# Fitting a Helical Minibinder to Avd

A protein surface that mixes oily and charged groups poses a double problem: a binder must cover the nonpolar side chains without stranding the polar ones away from water or a partner. The target here, the diversity-generating retroelement protein Avd from Chloroflexota, presented such a surface, with aromatic rings and leucines lying among arginines, glutamines and an aspartate on its helices.

Target sequence: MQESPIFTRTYDLLRWLLAATRKFPREQRFVLAARVQDAAFDVQAAITAAAQDRSHTAEHLVAADVALALLRKHLLLCHDMALLSADQYRHASELTAEVGRLLGTWRKRAGGES

Starting 67-residue minibinder: SYEKLPEVAEELLASEVHKEAMNKGPEAVKELKKIVDKVVEENKDDEESRVILKFLQAMVTTAEMIL

The two are predicted to dock like this:
């Protein structure tokens, strides 16, 4: 698959986030952890739609970028609330940045004169 | 709540999906994906199961996209 790297990196992100957020105190697990998880799942869903609904790939990639931006905002809040350590937040930022880089490359191909 | 399920159960589910993908190949993974997508949609309003089902969907989707 031409798009295998973004799917692999997004799965790595999901897997790490699920493990990290399941360790949050129960109150934050119900609210903030759920929002982090949902935003991450939305990234996966949007890139999947971009690959499968090929006549609307560009629109789906915009949706993926929005979901990724929301995920980053929730992760910053988790860090500000001391739910993620500095090392965890740095790692989450590296994972989201890699997904963002791959998403940007795909958006150029989908929206430009490829 | 599915959030109270043992992490061991989650790890076993992930292992079975990975094993299925490696043993049966792309066509079997595509069929599994169809089933999982249907189950996720049918249970989208069930807060007790939705996170584990969406994670299963993500695992199968990743296997499909990289195979």
């Amino acid at each position: 698959m031409q798009e295998s790297p973004i799917f692999t990196r997004t799965y790595d992100l999901l897997r790490w986030l699920l493990a990290a957020t399941r360790k949050f105190p129960r109150e934050q697990r119900f609210v903030l952890a759920a929002r982090v998880q949902d935003a991450a799942f939305d990234v996966q869903a949007a890139i999947t739609a971009a690959a499968q609904d090929r006549s609307h790939t560009a629109e789906h990639l915009v949706a993926a970028d929005v979901a990724l931006a929301l995920l980053r905002k929730h992760l910053l809040l988790c860090h500000d609330m001391a739910l993620l350590s500095a090392d965890q937040y740095r790692h989450a930022s590296e994972l989201t940045a890699e997904v963002g880089r791959l998403l940007g490359t795909w958006r150029k191909r989908a929206g430009g004169e490829s | 709540s599915y959030e109270k399920l043992p992490e061991v159960a989650e790890e076993l589910l992930a292992s079975e999906v990975h094993k299925e993908a490696m043993n049966k190949g792309p066509e079997a993974v595509k069929e599994l994906k169809k089933i999982v997508d249907k189950v996720v949609e049918e249970n989208k309003d069930d807060e007790e199961s939705r996170v584990i089902l969406k994670f299963l969907q993500a695992m199968v989707t990743t296997a499909e996209m990289i195979l």

All structures and binding changes described here were predicted by computation, and none was observed experimentally. Each step made one or more substitutions in the template, meaning the best design so far, and was judged against it. The starting design could not be placed reliably on Avd.

## Step 1: P6M

The substitution P6M, in the binder's first helix, was expected to help binding greatly, and the variant became the template. The binder now took a definite position, with Met6 lying against the target's Arg22. Methionine can cover the hydrocarbon stem of an arginine, and removing proline may also have steadied the helix.

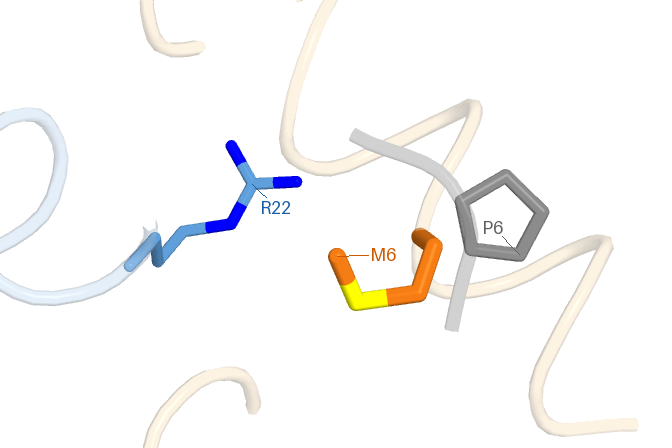
P6M beside target Arg22, with the old side chain in gray, the new one in orange and the target in blue. The close-ups each come from a single predicted structure, whose polar contacts are dashed; some don't hold up in repeat predictions, and the text doesn't count them.

## Step 2: R50Y and M65I

Together, R50Y and M65I in helix 4 were expected to hurt severely and were discarded. In the template, Arg50 formed a salt bridge with Avd's Asp38, while Met65 touched Avd's Met1 and Phe7. The variant had no dependable binding mode. Either the lost charge or the branched replacement for methionine could have been responsible.

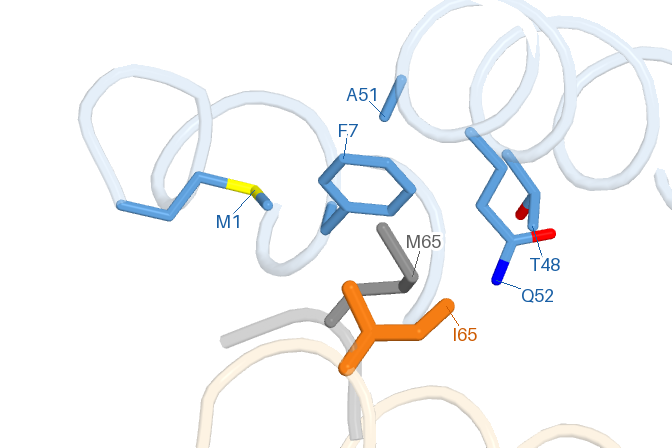
M65I laid onto the earlier design's pose, near target Met1, Phe7, Thr48 and Gln52.

## Step 3: M65L

M65L was expected to hurt greatly, so Met65 stayed. Leucine still met the target's Phe7 and reached its Thr48 and Gln52, but left its Met1. Elsewhere, binder Glu10, Leu13 and Ile66 lost their packing against target Arg22, Arg15 and Thr8, respectively. Hydrophobicity alone was apparently insufficient at this position.

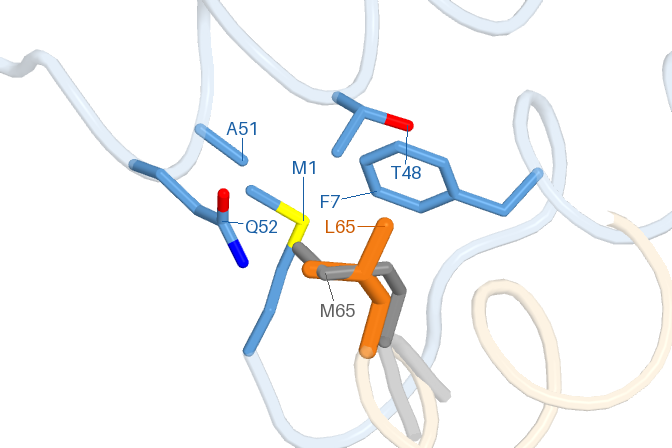
M65L among target Met1, Phe7, Thr48 and Gln52.

## Step 4: M65S

A small polar replacement, M65S, was also expected to hurt badly and was dropped. Serine kept contact with Avd's Phe7 but not its Met1. The binder's Arg50 salt bridge disappeared, as did the packing of Leu13 on target Arg15 and Val51 on target Phe41. Methionine's long, unbranched chain may have helped to seat the whole helix.

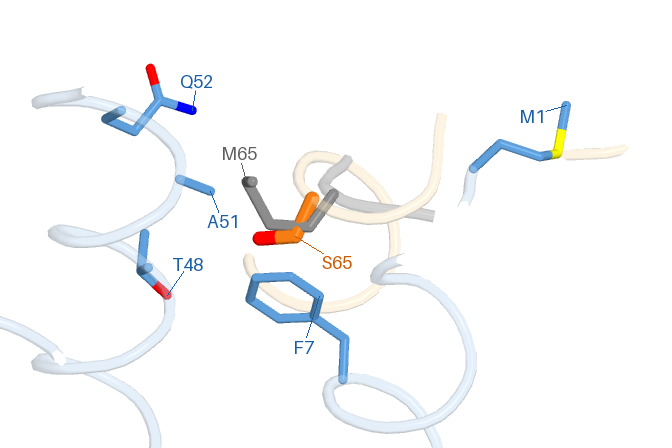
M65S with target Met1, Phe7, Thr48 and Gln52.

## Step 5: L13I

In helix 1, L13I was expected to help and entered the template. Leu13 had rested on the target's Arg15 and made a backbone hydrogen bond with it. Ile13 lay against both Arg15 and Leu18 of Avd, and the backbone bond moved to Avd's Tyr11. Binder Phe55, Met65 and Ile66 gained contacts with target Leu14, Thr48 and Phe7, respectively, although Val51 left target Phe41. The benefit may have come from this wider resettling.

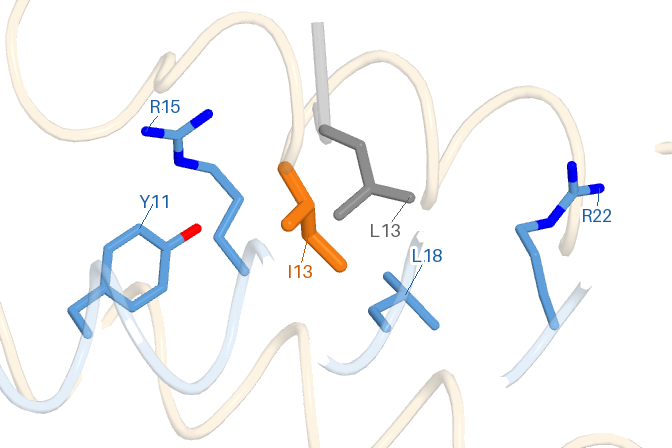
L13I near target Tyr11, Arg15, Leu18 and Arg22.

## Step 6: H18Y and T61S

The pairing of H18Y in helix 2 with T61S in helix 4 was expected to hurt greatly, and neither was kept. Binder His18 had contacted target Tyr11, and Thr61 target Gln44, but the variant could not be positioned with confidence. Crowding by the larger ring and loss of threonine's methyl group were both plausible causes.

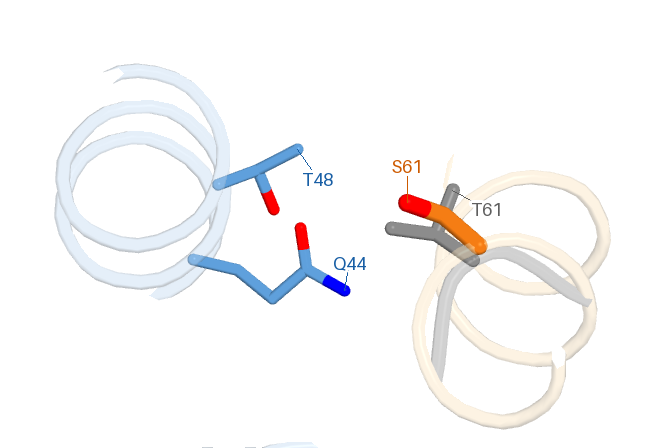
T61S beside target Gln44 and Thr48.

## Step 7: V29A

V29A, in helix 3, was expected to hurt, leaving the template unchanged. Neither side chain touched Avd consistently. Even so, binder Glu16 lost a salt bridge to target Arg15, and Ile66 withdrew from target Phe7 and Thr8. Any effect was presumably relayed through the binder's own fold.

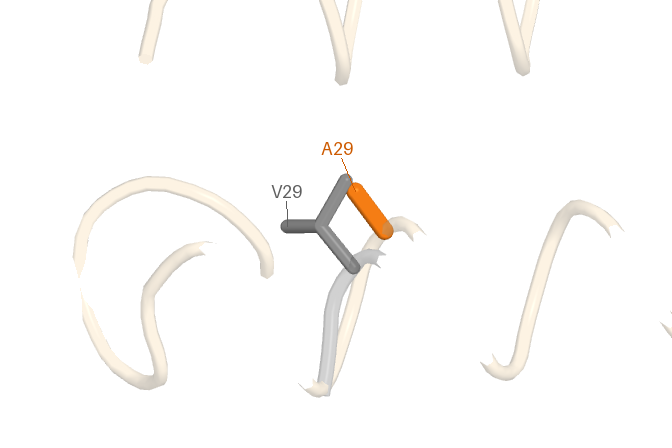
V29A, with no target residue near enough to be drawn.

## Step 8: E10D

Shortening an acidic side chain in helix 1 by E10D was expected to help, and it was carried forward. Glu10 had both packed against Avd's Arg22 and paired with its charge. Asp10 kept only the salt bridge, while binder Val51 regained target Phe41. The charge pair therefore seemed to matter more than the extra methylene group.

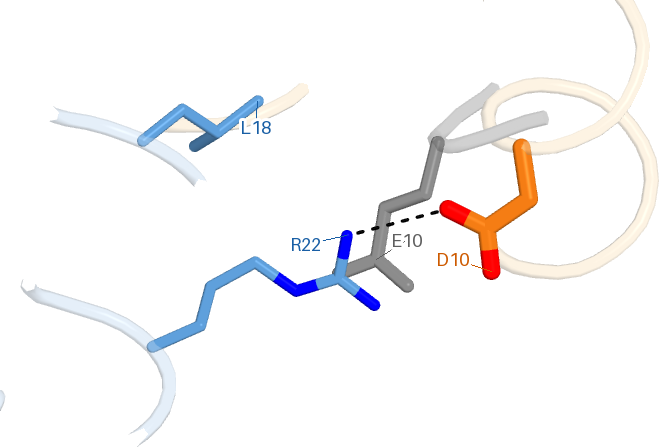
E10D beside target Leu18 and Arg22.

## Step 9: V29A

Repeated on the template containing Asp10, V29A was expected to hurt severely and was again set aside. Position 29 still made no lasting contact with Avd, and binder Ile66 lost its contact with target Phe7. That change alone did not explain so large a penalty.

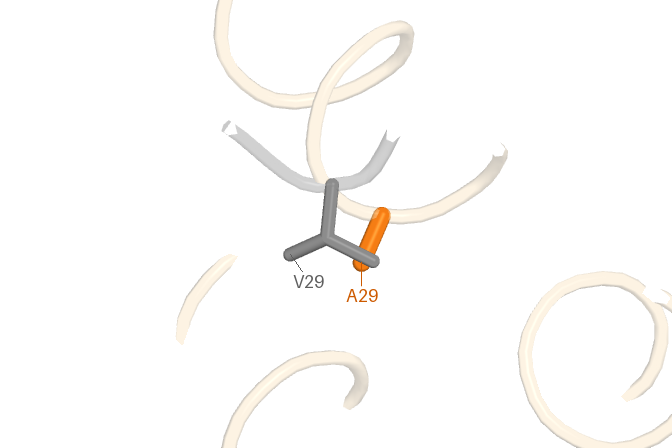
V29A, shown with no target residue in drawing range.

## Step 10: I13L

The reversion I13L was expected to hurt, so isoleucine remained. Both isomers lay against the target's Arg15, but with leucine the binder's Phe55 parted from the target's Phe41. In this template, side-chain shape in helix 1 appeared to influence aromatic packing in helix 4.

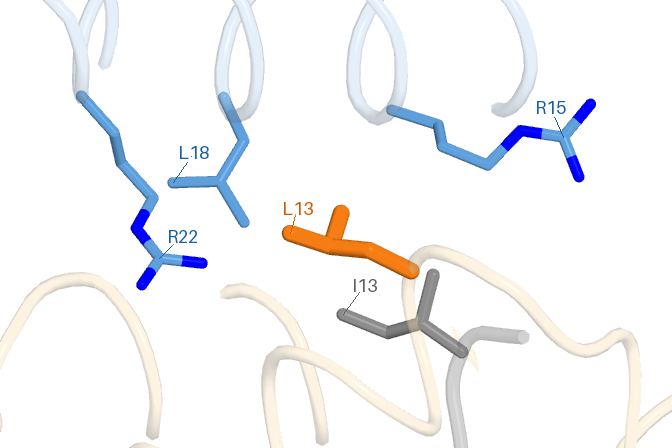
I13L near target Arg15, Leu18 and Arg22.

## Step 11: R50Y

Made alone, R50Y was expected to hurt greatly and was rejected. Tyrosine could not replace the positive charge that Arg50 had offered Avd's Asp38, and no reliable complex emerged. This substitution may thus have been enough to account for step 2, although the effect of M65I remained unknown.

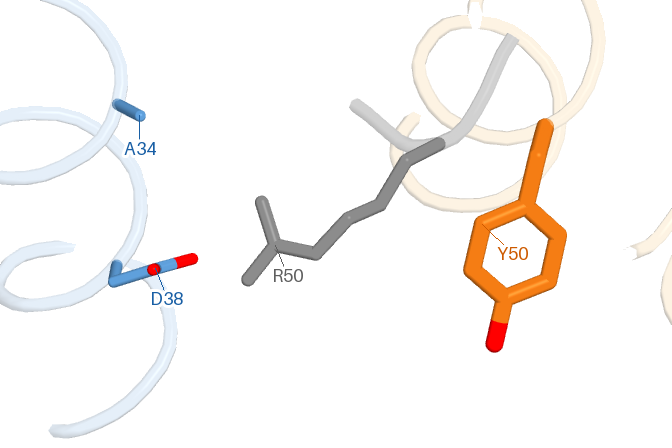
R50Y superimposed on the earlier design's pose, beside target Ala34 and Asp38.

## Step 12: V51T

V51T, in helix 4, was expected to hurt badly and was not retained. Valine had nestled against Avd's Leu18, Gln37 and Phe41, whereas threonine met Avd's Ala34 and the binder shifted. Arg50 lost its salt bridge, Phe55 traded target Tyr11 and Arg15 for Gln37, and Ile13 picked up target Leu18 and Ala19. Because threonine and valine are similar in size, the likely cause was a hydroxyl group in largely nonpolar surroundings.

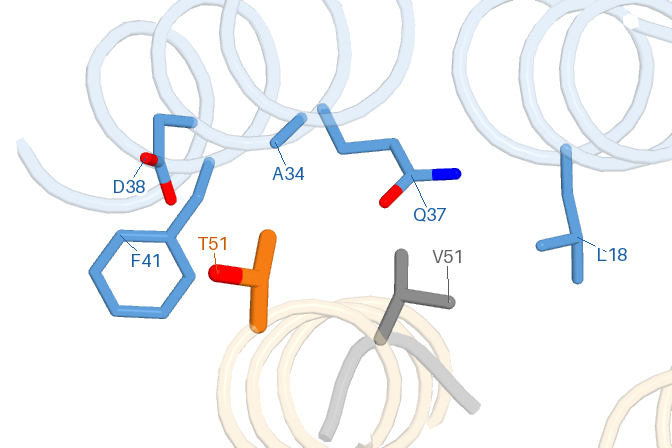
V51T among target Leu18, Ala34, Gln37, Asp38 and Phe41.

## Step 13: I13V

Trimming position 13 by I13V was expected to hurt greatly, and the template kept isoleucine. Valine still touched the target's Arg15, but the distant binder residue Met65 lost target Met1. Valine may have been too short to support the same fit, though the local contacts offered no clear explanation.

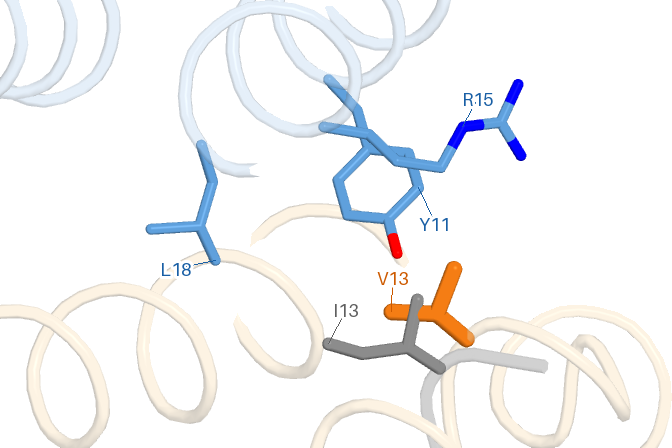
I13V near target Tyr11, Arg15 and Leu18.

## Step 14: V39I

The substitution V39I, in helix 3, was expected to help and gave a new template. Neither residue made a persistent contact with Avd, so the interface did not explain the gain. The added carbon may have improved packing between the binder's own helices.

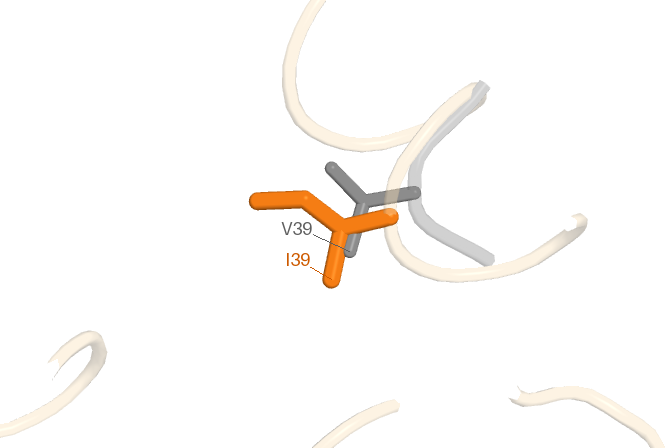
V39I, with no target residue close enough to appear.

## Step 15: I13L and V29A

In combination, I13L and V29A were expected to help, and both were adopted. Leu13 lay on target Arg15 as isoleucine had, and position 29 still lacked a steady partner on Avd. Binder Tyr2 gained contacts with target Arg29 and Phe30, and His18 formed a hydrogen bond to target Tyr11, while Ile66 released target Phe7 and Thr8.

Each substitution had been unfavorable alone in earlier templates. The reversal could have reflected their pairing or the newly present Ile39, so neither could be credited separately.

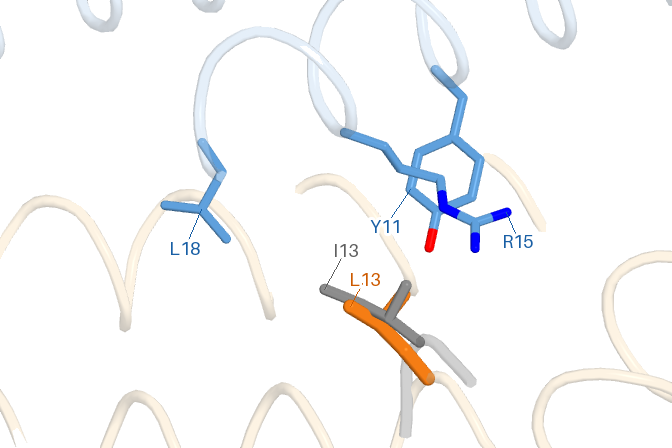
I13L beside target Tyr11, Arg15 and Leu18.

## Step 16: T61D

Adding a charge to helix 4 with T61D was expected to hurt, so Thr61 stayed. Threonine had sat against Avd's Gln44, which aspartate only grazed, and binder Ile66 lost a backbone hydrogen bond to target Ser4. A new salt bridge between binder Glu48 and target Arg26 apparently did not compensate.

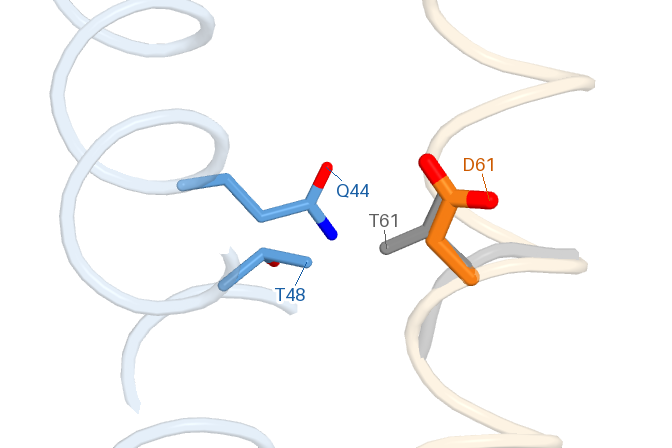
T61D near target Gln44 and Thr48.

## Step 17: M59F

M59F, also in helix 4, was expected to hurt severely and was discarded. Met59 had leaned on the target's Tyr11, whereas the variant found no convincing placement. A flexible methionine can mold itself to an aromatic ring, and the rigid, broader phenylalanine probably did not fit the same space.

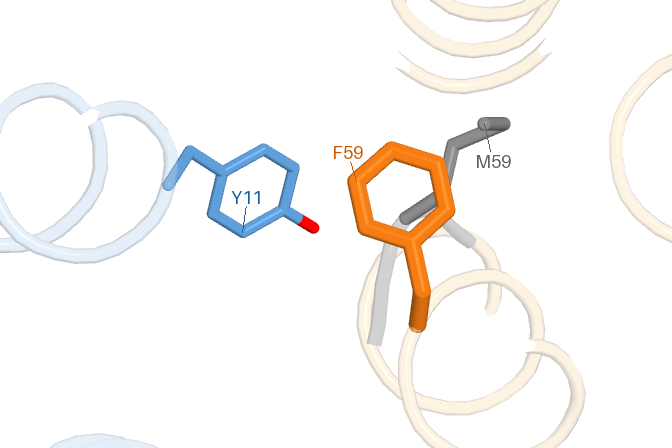
M59F beside target Tyr11.

## Step 18: D10G

Removing a side chain through D10G was expected to hurt greatly, and Asp10 was retained. The carboxylate that had paired with Avd's Arg22 was gone, and the binder's position became uncertain. Glycine also tends to destabilize helices, which may have compounded the loss of charge.

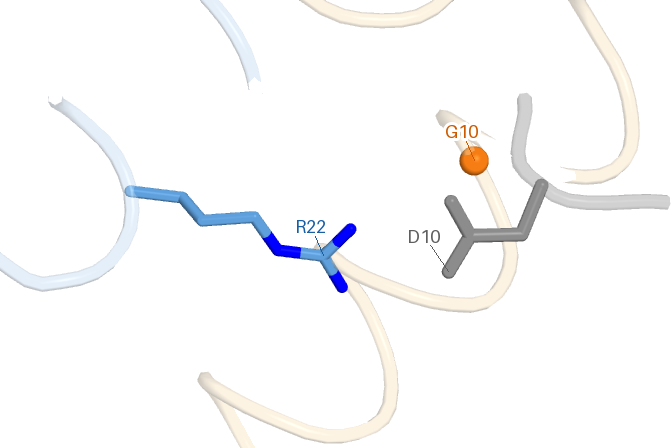
D10G laid onto the earlier design's pose, next to target Arg22.

## Step 19: T62L

T62L, in helix 4, was expected to hurt badly and was not adopted. Thr62 had both touched the target's Tyr11 and hydrogen-bonded to its Gln44. With leucine, no well-defined complex remained, plausibly because this side chain was bulkier and lacked a hydroxyl group.

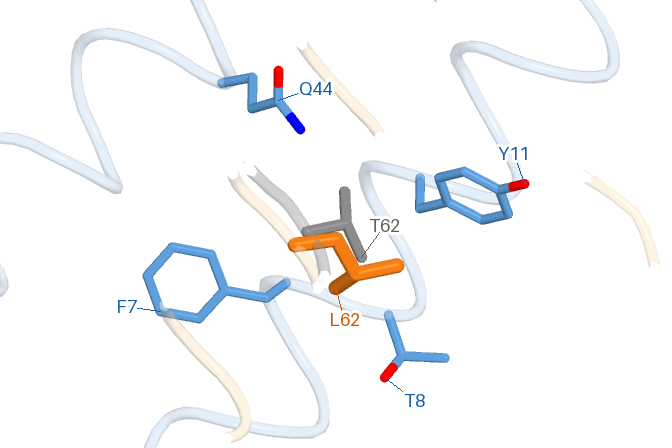
T62L among target Phe7, Thr8, Tyr11 and Gln44.

## The resulting design

The best design was the template from step 15, which had a confidently modelled interface and was predicted to bind far better than the start. It carried P6M, E10D, V29A and V39I, with position 13 restored to its original leucine.

Final sequence: SYEKLMEVADELLASEVHKEAMNKGPEAAKELKKIVDKIVEENKDDEESRVILKFLQAMVTTAEMIL

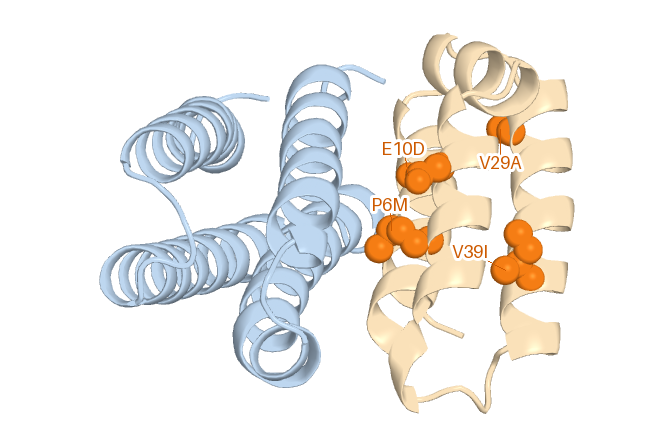
The whole final complex, with Avd in pale blue, the binder in pale orange and the side chains that differ from the start as orange spheres.

## What Avd asked of a binder

The predictions favored a largely nonpolar strip along helix 4. Binder Val51, Phe55 and Ala58 gathered around target Phe41, while Phe55, Met59 and Thr62 met target Tyr11, assisted by His18 and Met22 from helix 2. Flexible methionine was preferred over the alternatives tried at position 59 and at position 65, which reached target Met1 and Phe7. Threonines at 61 and 62 suited target Gln44.

Around this strip, the predictions favored complementary charges: binder Arg50, joined by Lys54, opposite target Asp38, and a short acid at position 10 opposite target Arg22. Helix 1 also supplied nonpolar cover for the target's arginines, with Met6 on Arg22 and either leucine or isoleucine at position 13 on Arg15.

They disfavored proline at position 6, loss of the charge at 10 or 50, a smaller residue at 13, a hydroxyl at 51, an acid at 61 and extra bulk at 59 or 62. The preferred residues at 13 and 29 depended on the rest of the binder, so an outcome in one template was an uncertain guide to the next.